The target is the UPF0434 protein SU32_16140 from Alphaproteobacteria.

Target sequence: MDEGEKAENVLLAGKMLQLLVCPLTKQSLKYDKERQELISLSARLAYPVRGGIPILLPSEARHLEEGDMAKKI

Starting nanobody, numbered sequentially along its chain: EVQLVESGGGLVKPGGSLRLSCAASGRTISNYVMAWFRQAPGKEREFVSAINRDGRTVYADSVKGRFTISRDNAKNSLYLQMNSLRAEDTAVYYCAAQGVVQDSSSSGKPAYWGQGTLVTVSS

Predicted structure:
């Protein structure tokens, strides 16, 4: 039984997501599970999640497009 | 590399209290999100509480108001104070350190886990 695999993404699960903030603005992040990104609307950046690890570096982030900003939830 | 060892588990009556400790070695835990999970026999592991490097905390609804997570970076340790214990709190409790890349000092690994400490609340 692989206990590590079930728990590898604990930062992205449920309530623990509240603990992640944008390094530039200190605002909360939204998790886009389909794209494996953590979205900072305030910085207009999408931070990648690679292998279950949030990469909260602006140099690694995708810049949000107009459509990304319009689909706020 | 981070190694985590839990202690403080044991047998306690309902309504009682226990304090769990998690000693870390290999690296300081000051830059990690630290968490407690638990797994009761025959059930899936569930989230209990977490604390980020800035000291912000989050709790599962089932333990709010009864459990308090804390960290002591000078002792490289994580704690869980458990009050008003109930039979449903019986589980193996696991300490976890969760990886996130935020600067050159951040860990690149997804998670580190301890081996667990058993808490039994006997009615």
């Amino acid at each position: 039984m692989d206990e590590g695999e079930k728990a590898e993404n604990v930062l992205l699960a449920g309530k623990m997501l509240q603990l992640l903030v944008c390094p530039l603005t200190k605002q909360s992040l939204k998790y886009d599970k389909e794209r494996q990104e953590l979205i900072s609307l305030s910085a207009r950046l999408a931070y990648p999640v690679r292998g279950g690890i949030p990469i909260l570096l602006p140099s690694e982030a995708r810049h949000l497009e107009e459509g990304d900003m319009a689909k706020k939830i | 590399e981070v190694q985590l060892v839990e202690s403080g588990g044991g047998l306690v009556k309902p309504g009682g209290s226990l304090r769990l400790s998690c000693a870390a070695s290999g690296r300081t835990i000051s830059n990690y999100v630290m968490a407690w999970f638990r797994q009761a026999p025959g059930k899936e592991r569930e989230f209990v509480s977490a604390i980020n490097r800035d000291g912000r905390t989050v709790y599962a609804d089932s333990v709010k108001g009864r459990f308090t997570i804390s960290r002591d970076n000078a002792k490289n340790s994580l704690y869980l104070q458990m009050n008003s214990l109930r039979a449903e709190d019986t589980a193996v409790y696991y300490c976890a350190a969760q990886g996130v890349v935020q600067d050159s000092s951040s860990s690149g690994k997804p998670a580190y886990w301890g081996q667990g400490t058993l808490v039994t609340v006997s009615s």

Nothing here has been tested at the bench; every structure and every effect on binding is a computed prediction.

Does the binder's Ala50Lys variant retain less predicted affinity than the starting design? Yes, far less. Ala50, in CDR2, rests against Met16 in a helical part of the target, and with lysine there the complex can no longer be modelled reliably. A long, charged side chain probably has no room where a methyl group meets a nonpolar surface. Alanine stays.

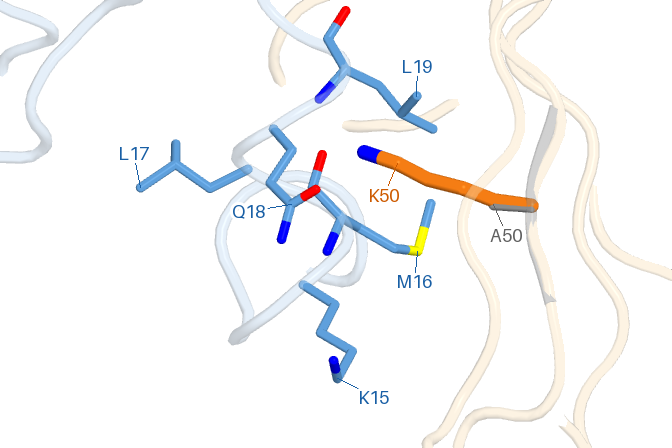
Ala50Lys is overlaid on the earlier pose, with the old side chain in gray, the new one in orange and target residues Lys15 to Leu19 in blue. Dashes in these pictures mark polar contacts in a single prediction; only those that persist from model to model count as bonds in the text.

Is the Gln98Lys + Lys109Leu variant predicted to be a stronger binder than the best design so far? No, weaker. In the binder's CDR3, Gln98 lies against the target's Val10 and Leu11, while Lys109 only grazes its Ile53. The variant has no dependable pose. A charge beside two hydrophobic residues is a plausible cause, though this round cannot separate the two changes. Both are dropped.

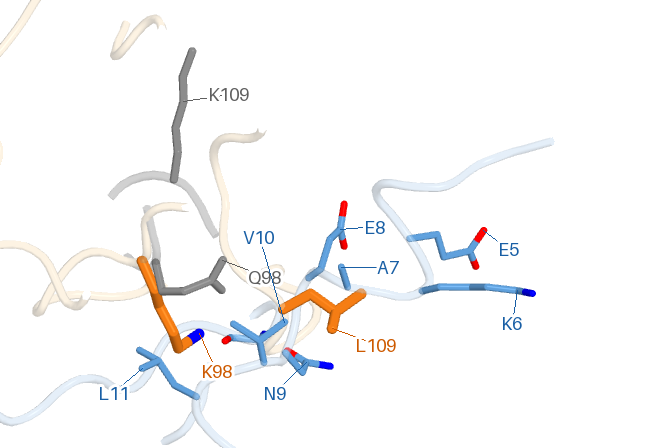
Gln98Lys + Lys109Leu is overlaid on the earlier pose, near target residues Glu5 to Leu11 and Gly52.

Does Tyr59Gln strengthen the modelled binding? No, it stays about the same. Tyr59, in CDR2, hardly reaches the target's Lys15. With glutamine, the backbone at this position forms a hydrogen bond to that lysine, and the binder's neighbouring Val58 picks up the target's Gln18. A backbone bond needs no particular side chain, which may be why glutamine offers no advantage. We keep tyrosine.

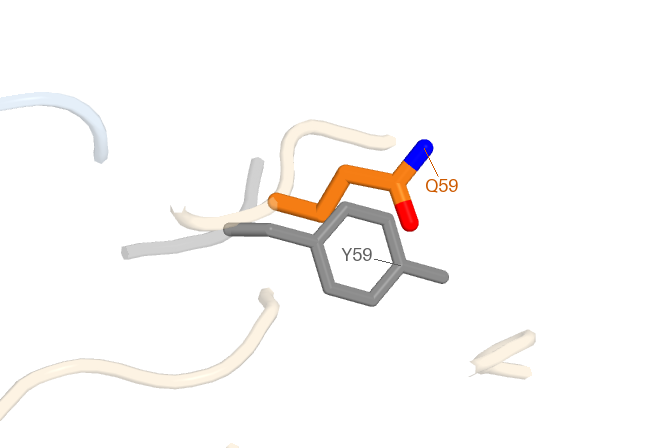
Tyr59Gln is shown on the binder, with no target residue near enough to be drawn.

Does Gln98Trp confer improved recognition of the target? No, predicted recognition worsens. Where glutamine lies against the target's Val10 and Leu11, tryptophan leaves the binder without a trustworthy placement. An aromatic side chain ought to suit such nonpolar neighbours, so the trouble may be the size or shape of the double ring. The change is set aside.

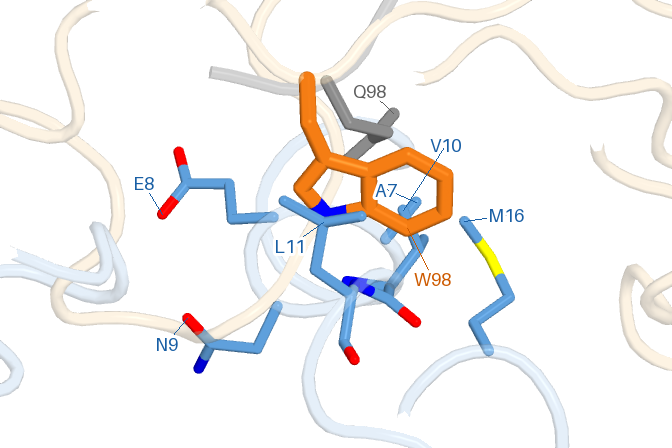
Gln98Trp is overlaid on the earlier pose, beside target residues Ala7 to Leu11 and Met16.

Is the Val101Tyr variant expected to retain less affinity than the best design so far? No, it retains about the same. Val101, in CDR3, pairs its backbone with that of the target's Pro54 and Leu56 and leans on the target's Ile55 and Leu57. Tyrosine makes only glancing contact with Ile53, Pro54 and Leu57 of that loop. The contacts do not explain why this costs so little, and valine remains.

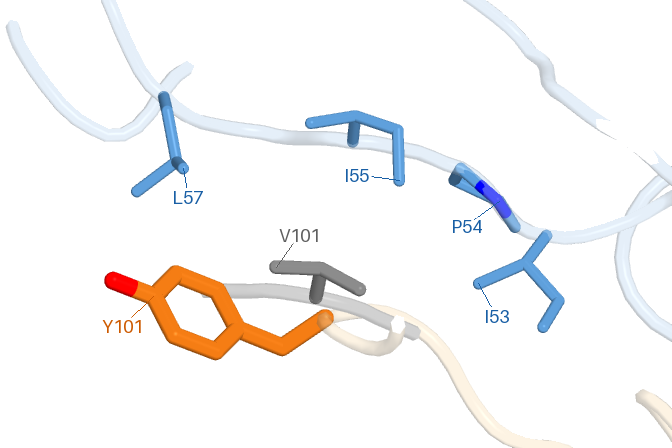
Val101Tyr is shown with the target's Ile53, Pro54, Ile55 and Leu57.

Is the Val101Thr variant a stronger binder? No, it is predicted to be weaker. Threonine has nearly the shape of valine but trades a methyl for a hydroxyl, and the pairing with the target loop gives way to an uncertain pose. The likely difficulty is a polar group beside the target's Ile55 and Leu57, where it would shed water for little in return. Valine stays again.

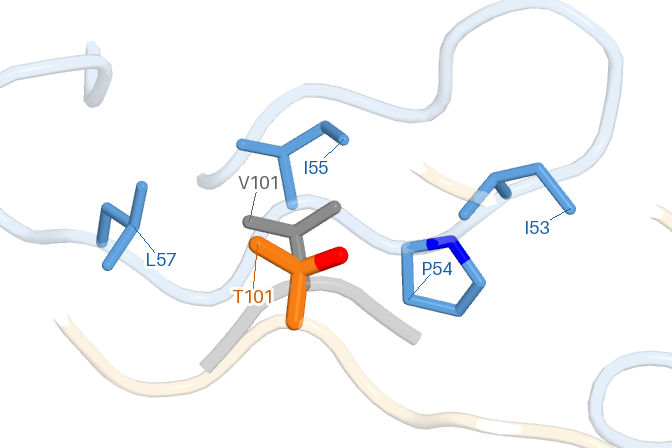
Val101Thr is shown beside target residues Ile53, Pro54, Ile55 and Leu57.

Does Gly99Ala + Gly108Tyr strengthen binding to the target? No, computed binding is about the same. Both CDR3 glycines skim the target's Ile53, and Gly99 also brushes its Leu11 and Pro54. Ala99 settles onto Ile53, but Tyr108, for all its bulk, still only skims it, and the binder's Ala35 loses the target's Met16. Gain and loss may cancel. The pair is not carried forward.

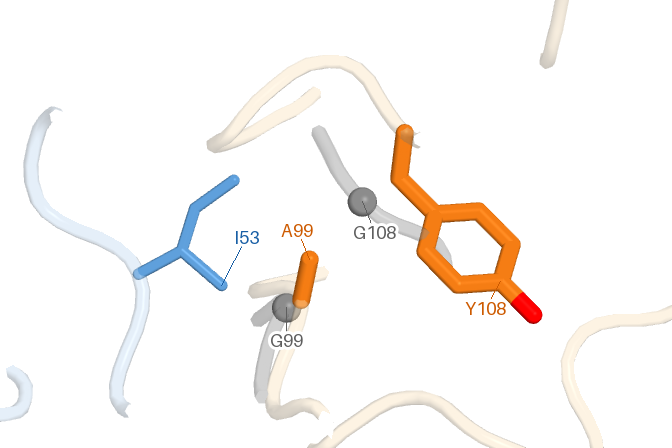
Gly99Ala + Gly108Tyr is shown with the target's Ile53.

Does Arg56Ile improve recognition of the target? No; in the prediction, recognition is essentially unaffected. Arg56, in CDR2, has only a slight contact with the target's Leu19. Isoleucine sits properly against it, and the binder's Phe47 gains contact with the target's Lys15. Two aliphatic side chains are a natural match, but this one may be too peripheral to matter. Arginine stays.

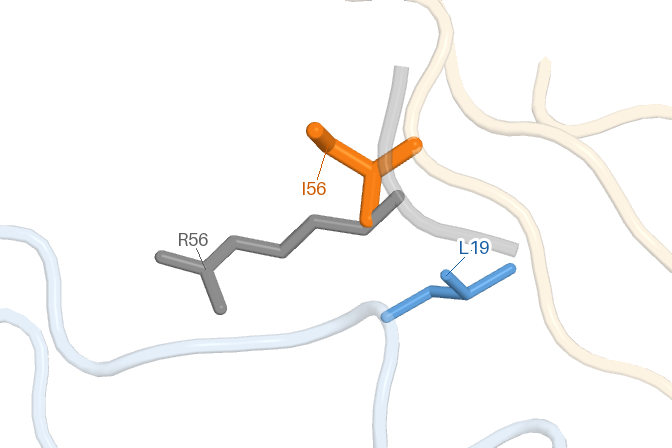
Arg56Ile is shown next to the target's Leu19.

Does the Gln98Val + Pro110Tyr variant retain less affinity than the best design so far? No, its predicted affinity is about equal. In CDR3, Val98 keeps the target's Leu11 but lets go of Val10, and Tyr110 exchanges proline's contact with the target's Ile53 for its Gly4, Glu8 and Gly52. The binder's Ala35 and Phe37 both lose the target's Met16. Contact seems to be moved around without net benefit, so we stay with the starting design.

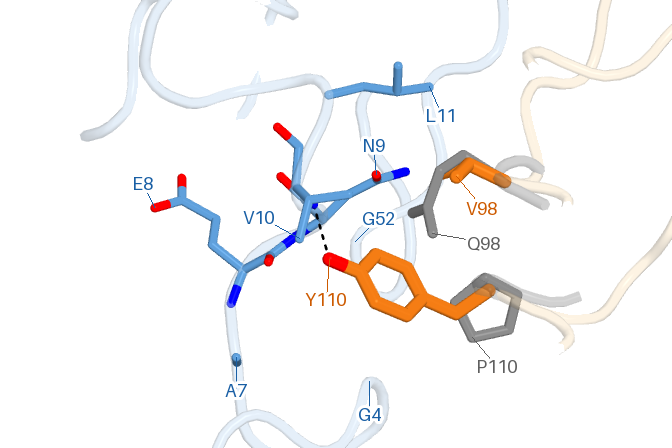
Gln98Val + Pro110Tyr is shown with target residues Gly4, Ala7 to Leu11 and Gly52.

Is the Asp54Tyr + Thr57Lys variant predicted to be a stronger binder? Yes, stronger. In CDR2, Asp54 has no lasting contact, whereas tyrosine reaches the target's Val21 and Lys26; a ring can lie against both a valine and the hydrocarbon stem of a lysine. Lys57 gives up threonine's faint contact with the target's Leu19. Elsewhere, the binder's Val58 and Gln102 gain the target's Gln18 and Pro23, while its Ala35 and Phe37 ease away from the target's Met16 and Val10. Tyrosine looks the likelier contributor, but neither change is tested alone. Both go into the new best design so far.

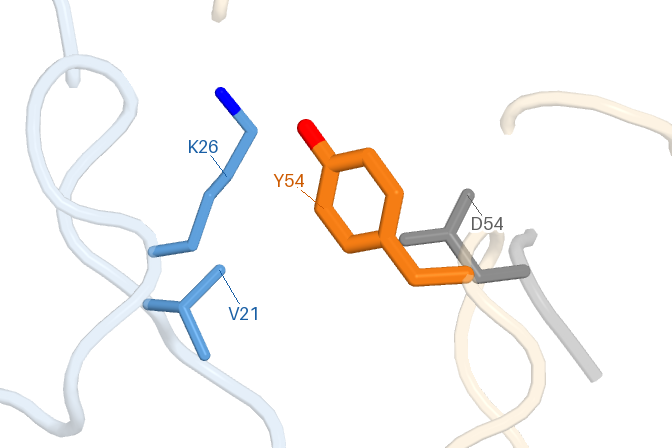
Asp54Tyr is shown with the target's Val21 and Lys26.

Does Asn52Leu + Val101Tyr strengthen the binding of this new design? No, predicted binding gets far weaker. Asn52, in CDR2, both touches the target's Leu19 and hydrogen-bonds to its backbone, while Val101 bonds to the backbone of the target's Leu56. No reliable complex emerges once they are replaced. Val101Tyr alone is neutral in the starting design, so suspicion falls on leucine, whose side chain cannot make a hydrogen bond, although the background now differs. Neither is kept.

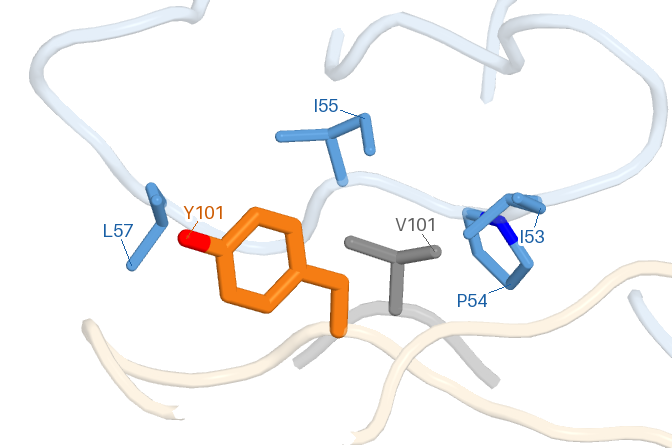
Val101Tyr is shown against target residues Ile53, Pro54, Ile55 and Leu57.

Does Ala35Tyr + Gln98Ser confer better recognition? No, modelled recognition worsens greatly. Ala35, in CDR1, sits just within reach of the target's Met16, and Gln98 covers the target's Val10 and Leu11. The variant cannot be placed with any certainty. Tyrosine may crowd a tight space while serine leaves the nearby patch uncovered, and either could be responsible. Both are discarded.

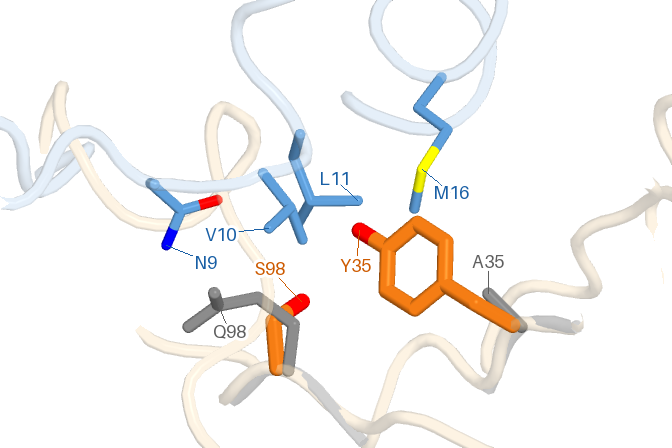
Ala35Tyr + Gln98Ser is overlaid on the earlier pose, near the target's Asn9, Val10, Leu11 and Met16.

Does the Val33Trp + Asn52Glu variant retain less computed affinity than the best design so far? Yes, much less. Val33, in CDR1, meets the target's Leu11, and Asn52 bonds to the backbone of the target's Leu19; after the changes, no convincing pose is found. Tryptophan is far bulkier than valine, and glutamate replaces a neutral amide with a longer, charged group that cannot donate a hydrogen bond. Either might spoil the fit, and we keep neither.

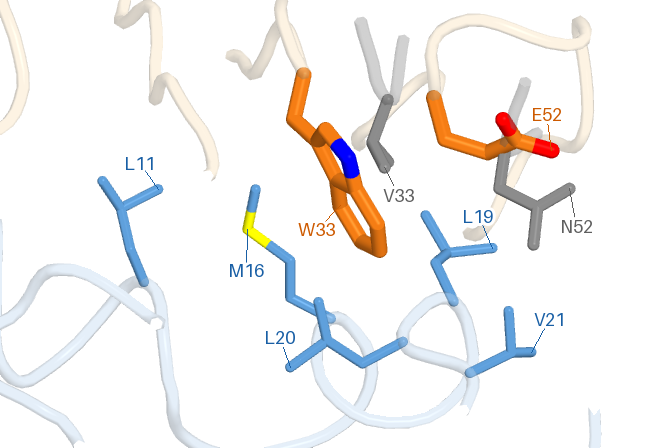
Val33Trp + Asn52Glu is shown with the target's Leu11, Met16, Leu19, Leu20 and Val21.

Is the Val101Phe variant expected to bind more strongly? No, more weakly. Phenylalanine preserves valine's contacts with the target's Ile55 and Leu57 and the backbone bond to its Leu56. The only visible loss is next door, where the binder's Gln102 leaves the target's Pro23. The ring may nudge CDR3, but the contacts explain little, particularly as the similar tyrosine is tolerated in the starting design. Valine is retained.

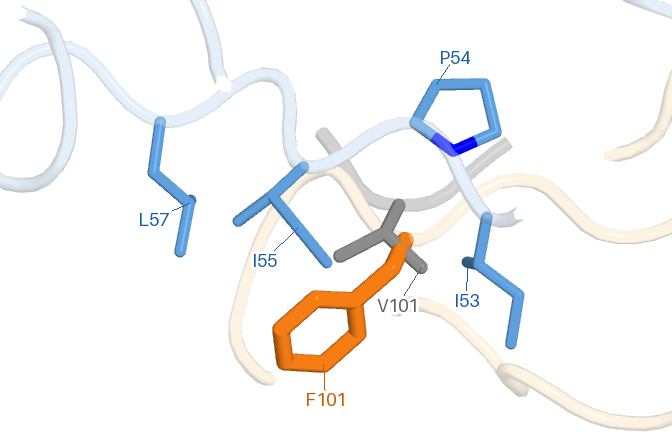
Val101Phe is shown with the target's Ile53, Pro54, Ile55 and Leu57.

Does Gly99Ala by itself strengthen binding? Yes, it strengthens predicted binding. In this design Gly99 has no consistent partner, and alanine brings a methyl group onto the target's Ile53. The binder's Val33 shifts from the target's Leu11 to Leu19, and its Ala35 and Phe37 gain the target's Met16 and Leu11. Meanwhile Gln98 loses the target's Val10, and Arg56 a hydrogen bond to the target's Ser28. Alanine probably fills a small gap and may stiffen CDR3. Its earlier neutral result comes with Gly108Tyr and a different CDR2, either of which could mask the benefit. Ala99 is carried forward.

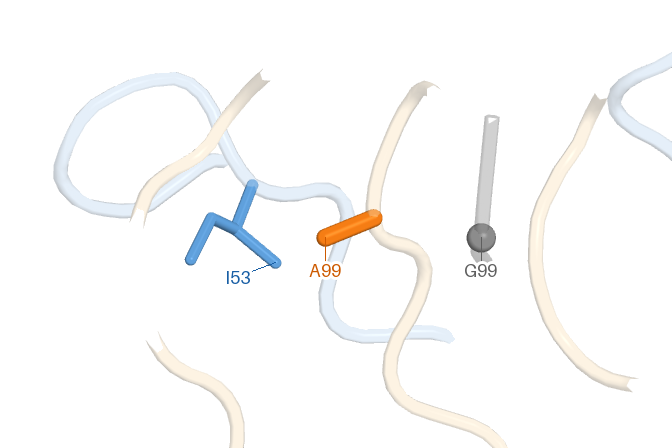
Gly99Ala is shown beside the target's Ile53.

Does Ser104Asn improve recognition of the target? No; computed recognition is much the same. Ser104, in CDR3, just brushes the target's Leu57, and asparagine makes no persistent contact. Swapping small polar residues at the rim presumably matters little, and serine stays.

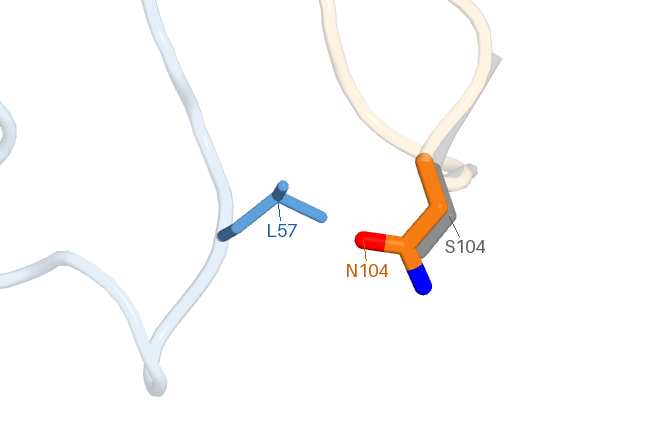
Ser104Asn is shown near the target's Leu57.

Does the Gln98Phe + Gln102Tyr variant retain less affinity than the best design so far? No, it is predicted to hold far more. Gln98 touches the target's Leu11 and hydrogen-bonds to the backbone of its Gly52. Phenylalanine gives up that bond and spans the target's Val10, Leu11 and Met16, while position 102 moves from the target's Pro23 to its Leu56. The binder's Val33 returns from the target's Leu19 to Leu11, and its Phe37 moves from Leu11 to Met16. The binder's Lys64 also no longer sits near the like charge of the target's Lys15. Replacing two polar amides with rings plausibly buries more hydrophobic surface, though this round cannot divide the credit. Both changes are kept.

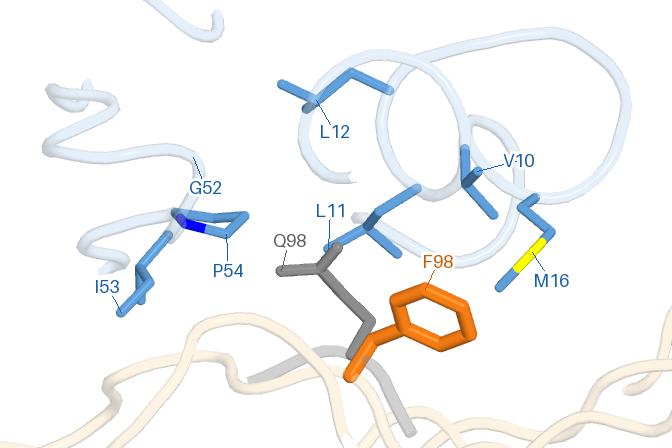
Gln98Phe is shown among target residues Val10, Leu11, Leu12, Met16 and Gly52 to Pro54.

Is the Asn52Ile + Arg56His variant a stronger binder? No, it is modelled as far weaker. Ile52 still touches the target's Leu19 but loses the hydrogen bond to its backbone. Arg56 grazes the target's Leu19 and Val21, and histidine grazes only Leu19. The binder's Tyr54 comes off the target's Val21 and Lys26, and its Lys64 again approaches the target's Lys15. New contacts from Val100 and Val101 to the target's Leu20 and Leu57 do not compensate. Asparagine's bond may hold CDR2 in position, which would fit all three replacements, although each comes with a second change. The pair is rejected.

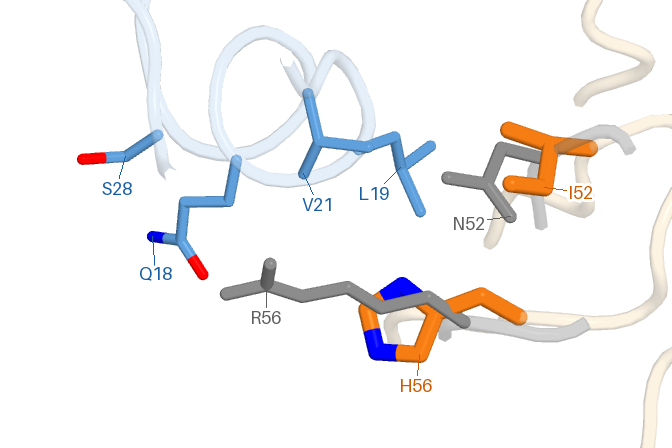
Asn52Ile + Arg56His is shown with the target's Gln18, Leu19, Val21 and Ser28.

Does Phe98Leu strengthen binding to the target? No, predicted binding gets weaker. Leucine keeps the target's Leu11 and Met16 but misses Val10, and the binder's Lys64 returns to the vicinity of the target's Lys15. Because only one residue changes, this supports a contribution from phenylalanine itself. Being hydrophobic is apparently not enough here, and the reach of the ring seems to count. Phe98 stays.

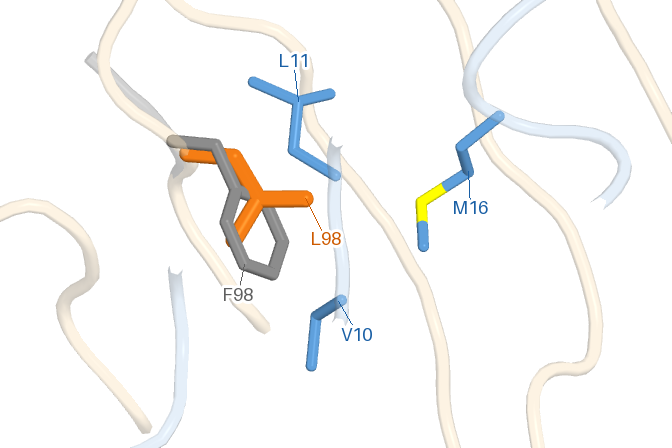
Phe98Leu is shown with the target's Val10, Leu11 and Met16.

The best design overall carries Asp54Tyr + Thr57Lys + Gln98Phe + Gly99Ala + Gln102Tyr. It is predicted to bind far better than the start, and its interface is modelled with confidence.

Its sequence is: EVQLVESGGGLVKPGGSLRLSCAASGRTISNYVMAWFRQAPGKEREFVSAINRYGRKVYADSVKGRFTISRDNAKNSLYLQMNSLRAEDTAVYYCAAFAVVYDSSSSGKPAYWGQGTLVTVSS

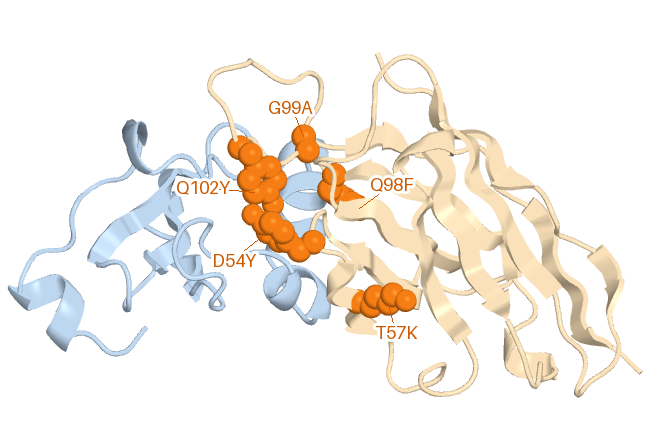
The whole final complex is shown with the target in pale blue, the binder in pale orange and the side chains that differ from the start as orange spheres.

So what does this target want from a binder? The predictions favor well-fitted hydrophobic cover for its helical residues Val10, Leu11 and Met16. The binder's Phe98 spans all three, supported by Val33, Phe37, Phe47 and a small Ala50. Along the target's loop from Ile53 to Leu56, they favor a CDR3 with alanine at 99, nonpolar contacts from Val100 and Pro110, and a compact valine at 101 that pairs backbone to backbone. Tyr102 joins them, though it is tested only alongside Phe98. In CDR2, they favor an amide at 52 bonded to the backbone of the target's Leu19, and a tyrosine at 54, introduced with Lys57, that reaches the target's Val21 and Lys26. The binder's Val58 lies across the target's Lys15, Gln18 and Leu19, and its Asp61 forms a salt bridge with that lysine.

The predictions argue against lysine at binder position 50, tryptophan or leucine at 98, and threonine or phenylalanine at 101. Less directly, since the evidence comes from paired changes, they also discourage replacing Asn52, adding large rings at 33 or 35, and putting lysine or serine at 98. Overall, they favor nonpolar side chains sized to each patch, with the hydrogen bonds to the target's backbone at Leu19, Pro54 and Leu56 in place.